# A minibinder against the Obg domain of Anaplasma marginale GTPase Obg 1

The starting design was a 63-residue minibinder lying against loops of the Obg domain of GTPase Obg 1 from Anaplasma marginale. All structures and changes in binding described here were computed, and none was checked by experiment.

Target sequence: MSFVDEAKIHVKGGKGGDGCVSFRREKFIEFGGPDGGNGGNGGSVIFIASSAVNTLLYFRYNQHIRAENGKAGSGKGKFGAAGRNRVVEVPVGTQLYDEDGNTLIADLNNIGQQYTVAAGGRGGIGNAQYKSSTNRAPTYFTYGTLGEEHCVLLKLKIV

Starting binder sequence: DEEELDEEMSKVITELPKKLKGKVLFIDVDESEEDRPPFEDENGNIFFYSKKQAYEYGKKELQ

Structure prediction before any mutation:
């Protein structure tokens, strides 16, 4: 059994899904109203302090931690599903530092304490949400944004 | 490769709204119409016809 008390890792939140451009298909109408849904938000990378874990060994074999991307929007006003969060247990007493180890970002001292290490990106806006009195059939949308990306140094405080 | 370029494009495009009065918006058109010039409306929104077009615009603005 190996004990690991320090690890450098790369964490990346999921990308937001893109918005959709779509129009309802209606009998006797060339174009129905806009019904493109928004994309879903990307998932976040979340650490949770746990008494069930007492080493950073997991991070020797898992140096790239990524949450799930959000899904694109669809027609019929259907929003894309949000990406699942990536929840990783760490030992109580785990500290997160910037890449250089100079700045303490978070100190997970309590069982169940959570910290979002990399937030997911925002889902894009579909054309349905852009409908207005001056443009009842918009053909425009936004793309989803990238999630946060960080390189962090983990240290396990041993008392 | 393609994934690295897509990420670079997305980064540039994401930064554009931070420098604008309005939003960055995309008009869904056929490929034959993607070469139309981008335009700005009275609210400061900028409309693009492709992700590549917005990327090229943003590179000039962000240097």
């Amino acid at each position: 059994m190996s004990f690991v008390d320090e690890a450098k890792i790369h964490v990346k939140g999921g990308k937001g899904g893109d918005g959709c451009v779509s129009f309802r298909r209606e009998k006797f109408i060339e174009f129905g109203g806009p019904d493109g849904g928004n994309g879903g938000n990307g998932g976040s990378v979340i650490f949770i302090a746990s008494s069930a874990v007492n080493t950073l060994l997991y991070f020797r074999y898992n140096q790239h931690i990524r949450a799930e991307n959000g899904k694109a929007g669809s027609g019929k006003g259907k929003f894309g599903a949000a990406g699942r969060n990536r929840v990783v247990e760490v030992p109580v007493g785990t500290q997160l530092y910037d890449e250089d180890g100079n700045t303490l970002i978070a100190d997970l001292n309590n069982i169940g304490q959570q910290y979002t290490v990399a937030a997911g990106g925002r889902g894009g806006i579909g054309n349905a949400q852009y409908k207005s009195s001056t443009n009842r059939a918009p053909t425009y949308f936004t793309y989803g944004t990238l999630g946060e990306e960080h390189c962090v140094l983990l240290k396990l405080k041993i008392v | 490769d393609e994934e690295e370029l897509d990420e670079e494009m997305s980064k540039v495009i994401t930064e554009l709204p931070k420098k604008l009065k309005g939003k960055v918006l995309f008009i869904d058109v056929d490929e034959s119409e993607e070469d139309r010039p981008p335009f700005e409306d009275e609210n400061g929104n900028i409309f693009f016809y492709s992700k590549k077009q917005a990327y090229e615009y943003g590179k000039k603005e962000l240097q």

The binder's first strand ran alongside the target, with backbone hydrogen bonds from Phe26 to target Phe141 and from Asp28, in the following loop, to target Thr139. Phe26 also packed against target Phe141 and Tyr143, Asp28 against target Val21 and Phe141, and Leu25 against target Tyr130 and Tyr140. The binder's Phe47 and Lys51 rested on target Tyr140 and Tyr143, respectively. From its first helix, Glu7 formed a salt bridge with target Lys12, and Ser10 touched target Leu146.

Each design was made by editing the parent, meaning the best binder up to that point.

## 1. Lys11 to Val

With Lys11 changed to Val, the binder was predicted to underperform the parent by a wide margin. Lys11, in the first helix, had only grazed target Leu146, and the variant could not be placed reliably on the target. Valine is short and branches next to the backbone, so it may have cost both reach and helix stability.

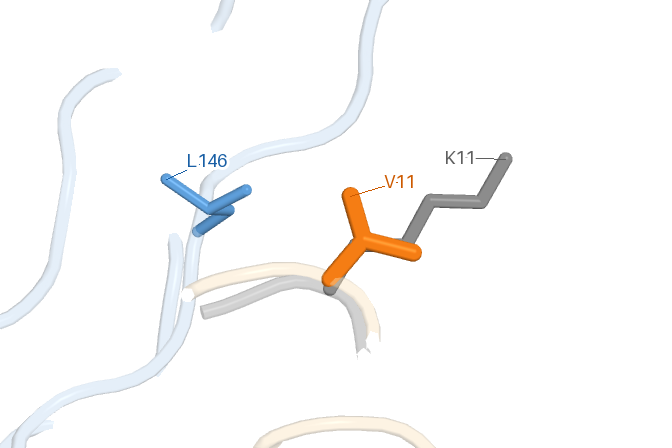
Lys11 to Val near target Leu146, with the old side chain in gray, the new one in orange and target residues in blue. Each close-up shows one of several predicted models, with close polar atoms joined by dashes; the text counts only contacts that most of the models share.

## 2. Leu25 to Ile and Ile27 to Ser

Changing Leu25 to Ile and Ile27 to Ser was computed to be strongly negative for binding. In the parent's first strand, Leu25 lay against target Tyr130 and Tyr140, while Ile27 brushed target Thr139 and Tyr140. No dependable complex emerged. One edit reshaped a hydrophobic contact and the other removed hydrophobic bulk, but their effects could not be separated.

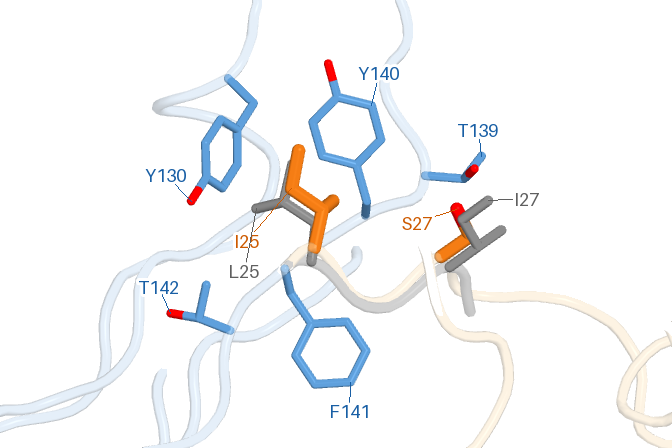
Leu25 to Ile and Ile27 to Ser, with target Tyr130 and Thr139 through Thr142.

## 3. Glu15 to Lys

Carrying Lys in place of Glu15, the binder was impaired in predicted binding relative to the parent. Neither side chain at this first-helix position made lasting contact with the target, so the contacts did not explain the loss.

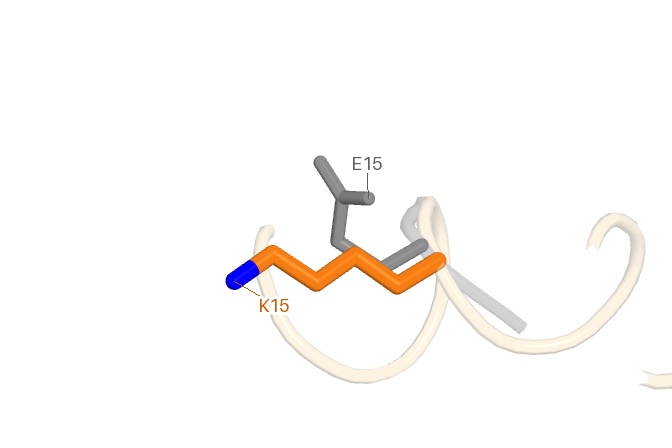
Glu15 to Lys, with no target residue near enough to be drawn.

## 4. Phe47 to Tyr

With Phe47 changed to Tyr, the modelled binder fell far short of the parent. Phe47, in the third strand, had packed against target Tyr140, whereas the variant's placement was uncertain. Tyrosine adds only a hydroxyl, which may have lacked room or a hydrogen-bonding partner.

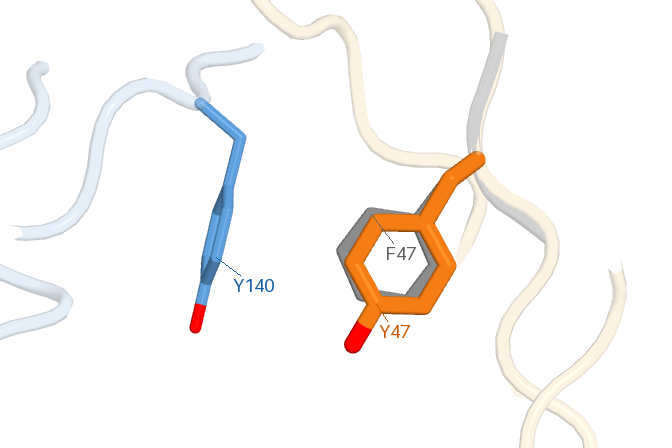
Phe47 to Tyr beside target Tyr140.

## 5. Leu25 to Phe and Ile27 to Val

For Leu25 to Phe together with Ile27 to Val, the computed outcome was sharply negative. Leucine's fit against target Tyr130 and Tyr140 and isoleucine's light touch on target Thr139 and Tyr140 gave way to a complex too uncertain to interpret. Both replacements were hydrophobic, suggesting that shape mattered on this strand, although neither edit could be blamed individually.

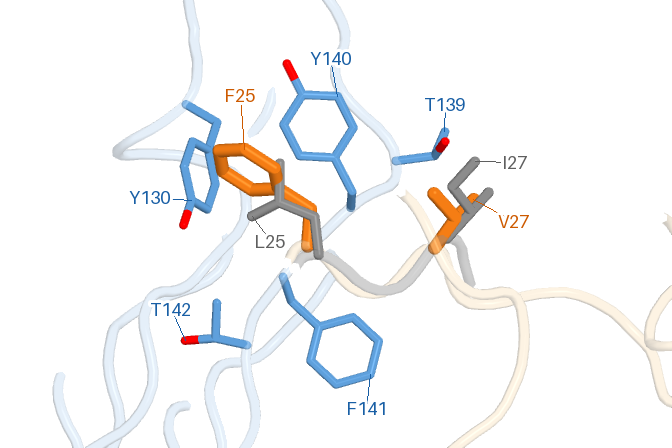
Leu25 to Phe and Ile27 to Val, with target Tyr130 and Thr139 through Thr142.

## 6. Glu61 to Ala

Carrying Ala in place of Glu61, the binder was severely impaired in predicted binding and had no well-defined position on the target. Glu61, near the end of the second helix, had made no persistent target contact, leaving the result unexplained.

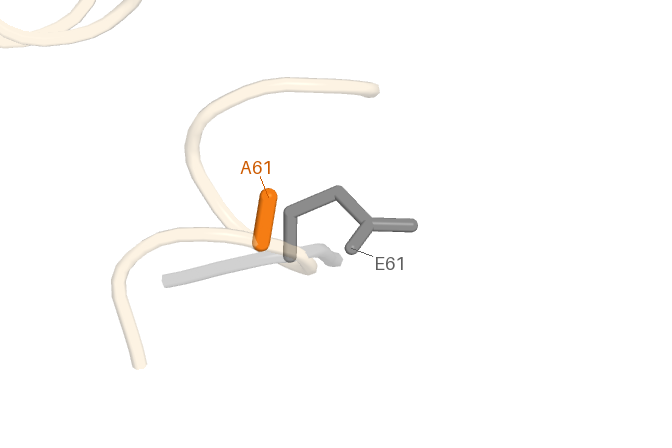
Glu61 to Ala, with no target residue within drawing range.

## 7. Lys23 to Asp

With Lys23 changed to Asp, the binder was predicted to outbind the parent. This loop lysine had just reached target Tyr130, and the aspartate made no steady contact. Elsewhere, the binder's Thr14 gained a hydrogen bond to the backbone of target Leu146, so the benefit may have been indirect, through a change in how the binder sat. This design became the parent.

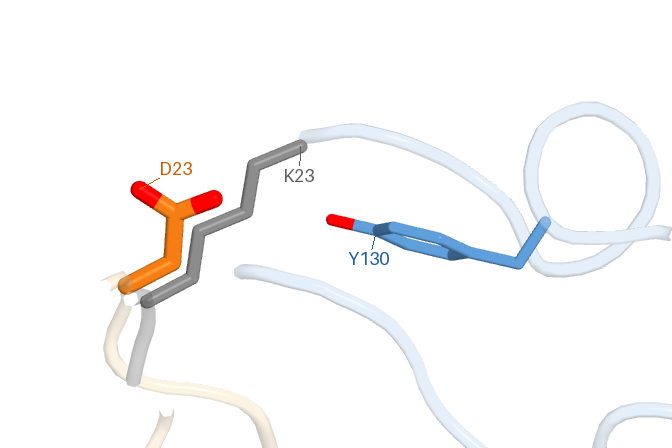
Lys23 to Asp near target Tyr130.

## 8. Asp28 to Ile

Changing Asp28 to Ile was computed to be heavily negative for binding. Asp28 had touched target Val21 and bonded through its backbone to target Thr139, but the variant settled into no convincing arrangement. A hydrophobic residue might seem a natural partner for valine, yet isoleucine's branching may have disfavored the loop shape needed for the backbone bond.

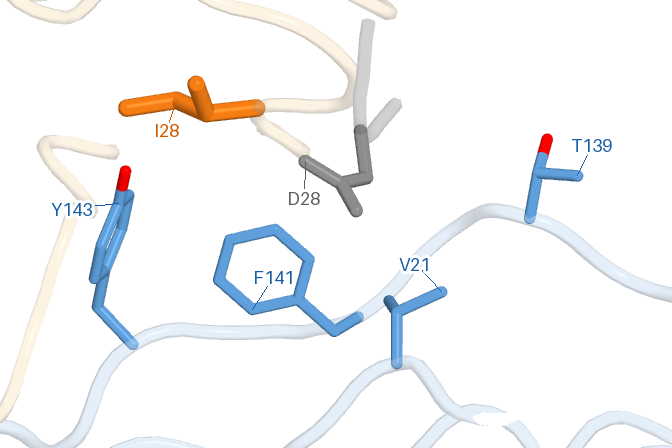
Asp28 to Ile, with target Val21, Thr139, Phe141 and Tyr143.

## 9. Phe26 to Asp and Ile27 to Met

Carrying Asp for Phe26 and Met for Ile27, the binder was greatly impaired in predicted binding and could not be positioned with confidence. Phe26 had supplied a backbone bond to target Phe141 and packing against target Phe141 and Tyr143, while Ile27 only skimmed the target. A small charged group among aromatic rings was a plausible cause, but the methionine may have contributed.

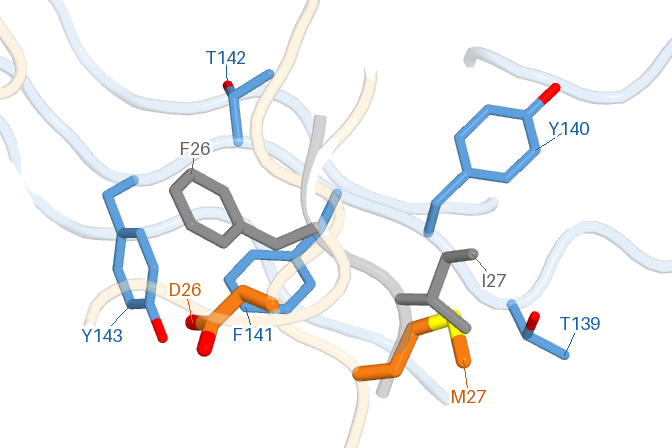
Phe26 to Asp and Ile27 to Met, with target Thr139 through Tyr143.

## 10. Leu25 to Ala

With Leu25 changed to Ala, the binder was expected to underperform the parent. Where leucine had packed against target Tyr130 and Tyr140, alanine made only glancing contact with target Tyr130, Phe141 and Thr142. The binder's Ile27 gained packing on target Tyr140, and its Asp28 on target Phe141, but these apparently did not make up for the lost bulk.

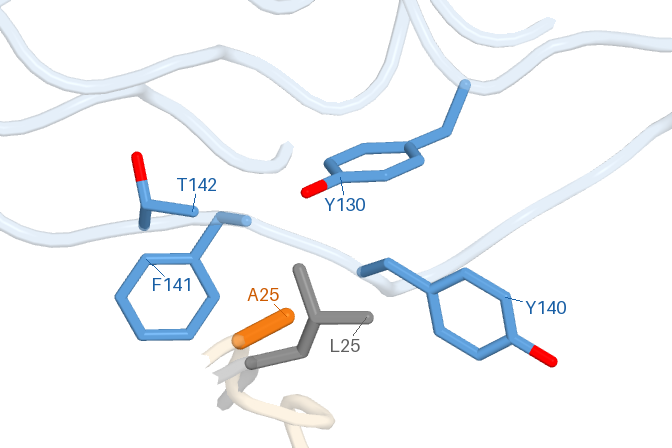
Leu25 to Ala, with target Tyr130, Tyr140, Phe141 and Thr142.

## 11. Phe26 to Ile

For Phe26 to Ile, the computed outcome was negative for binding. Isoleucine kept the backbone bond to target Phe141 and the packing against target Phe141 and Tyr143, and the binder's Ile13 gained contact with that tyrosine. Lost partners therefore did not explain the decline. A flat ring probably fitted these aromatic residues better than a branched chain.

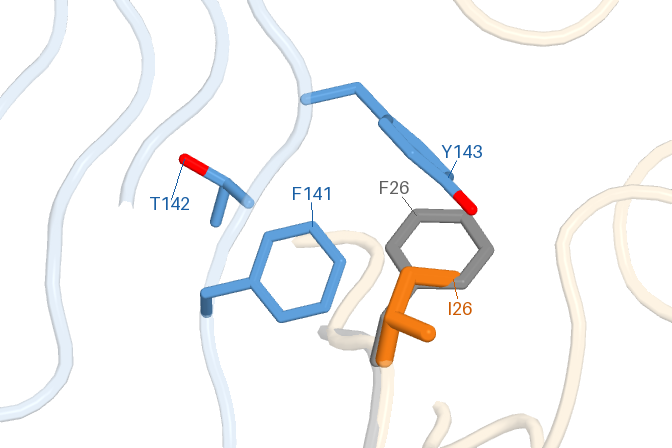
Phe26 to Ile, with target Phe141, Thr142 and Tyr143.

## 12. Ser10 to Asn and Pro17 to Asp

Carrying Asn for Ser10 and Asp for Pro17, both in the first helix, the binder was improved in predicted binding. Asn10 touched target Leu146 as serine had. Proline had made no steady contact, whereas Asp17 formed a salt bridge with target Arg122 and packed against target Thr145. The binder's Asp23 also gained a hydrogen bond to target Tyr130. The new charge pair was an appealing explanation, but neither edit was tested alone. Both were carried forward in the new parent.

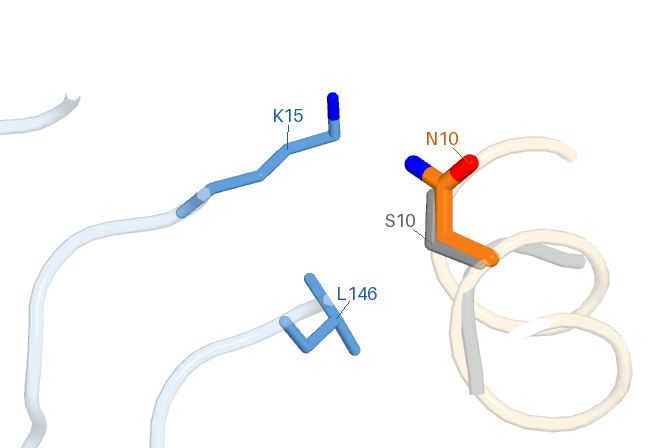
Ser10 to Asn, with target Lys15 and Leu146.

## 13. Ile27 to Leu

With Ile27 changed to Leu, the binder was predicted to roughly match the parent. Isoleucine's faint contact with target Thr139 and Tyr140 became firmer packing against that tyrosine. The closer contact brought no evident gain, and Ile27 was retained.

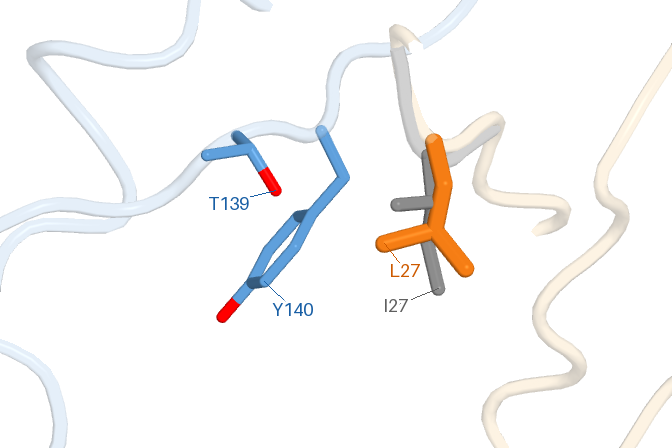
Ile27 to Leu beside target Thr139 and Tyr140.

## 14. Lys11 to Gln

Changing Lys11 to Gln was computed to be essentially flat for binding. Lys11 by now packed against target Leu146, and glutamine did the same, suggesting that a long side chain mattered more than a positive charge. The parent kept its lysine.

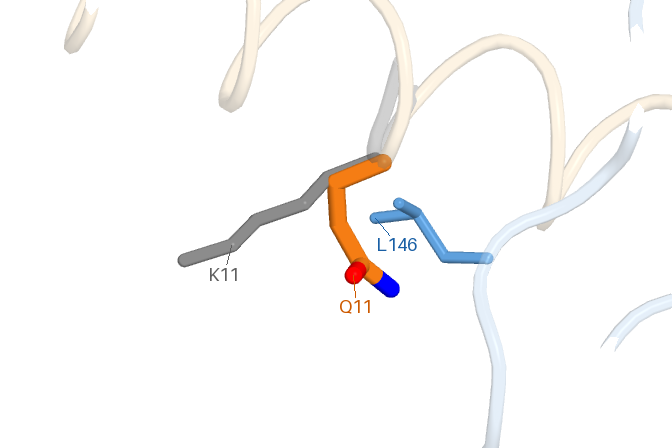
Lys11 to Gln beside target Leu146.

## 15. Lys11 to Asn

Carrying Asn in place of Lys11, the binder was badly impaired in predicted binding. Lysine's packing on target Leu146 gave way to an unreliable complex. Asparagine has glutamine's amide but is one methylene shorter and, like valine, less suited to helices. The substitutions here thus pointed to length, helix preference or both.

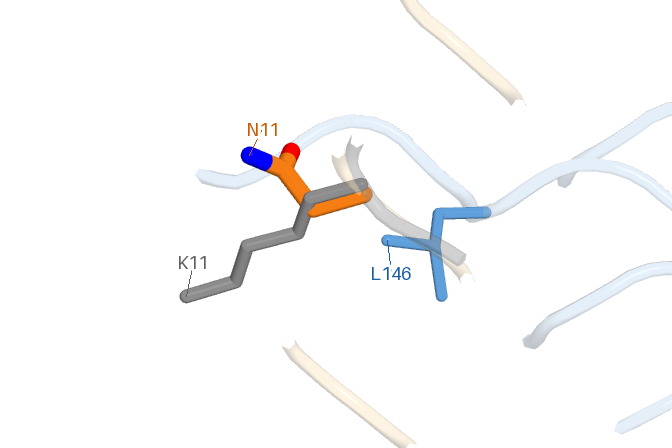
Lys11 to Asn beside target Leu146.

## 16. Asp28 to Lys

With Asp28 changed to Lys, the modelled binder outperformed the parent. Lysine kept the packing on target Val21 and the backbone bond to target Thr139, so no new contact accounted for the gain. Its flexible hydrocarbon stem may have suited the valine while avoiding isoleucine's branching next to the backbone. The edit was kept.

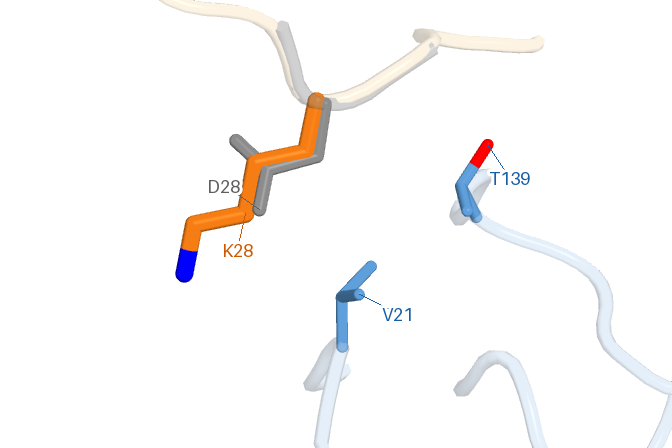
Asp28 to Lys beside target Val21 and Thr139.

## What the target wants from a binder

The best design overall was that of design 16, which combined Ser10 to Asn, Pro17 to Asp, Lys23 to Asp and Asp28 to Lys. It was predicted to bind far better than the starting design, with a confidently modelled interface.

Final binder sequence: DEEELDEEMNKVITELDKKLKGDVLFIKVDESEEDRPPFEDENGNIFFYSKKQAYEYGKKELQ

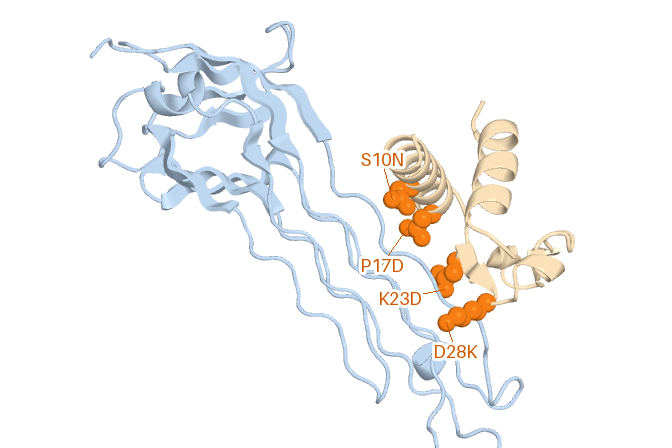
The final complex, with the target in pale blue, the binder in pale orange and side chains that differ from the start as orange spheres.

The predictions favored backbone pairing with target Thr139 and Phe141, supported by well-fitted hydrophobic side chains. On the binder, these were Leu25 against target Tyr130 and Tyr140, Phe26 against target Phe141 and Tyr143, and Phe47 against target Tyr140. Position 27 accepted Ile or Leu, position 28 did best with Lys, and position 23 preferred Asp to Lys.

Along the binder's first helix, the predictions favored a long, helix-compatible residue at position 11, with Asn10 and Thr14 also meeting target Leu146. The acidic Glu7 and Asp17 paired with target Lys12 and Arg122, although their individual contributions were not established.

The predictions argued against shrinking Leu25, removing the ring of Phe26, adding a hydroxyl to Phe47, or placing Ile at 28 or Val or Asn at 11. Replacing Glu15 with Lys or Glu61 with Ala was also unfavorable, so a residue without steady target contact was not necessarily free to change.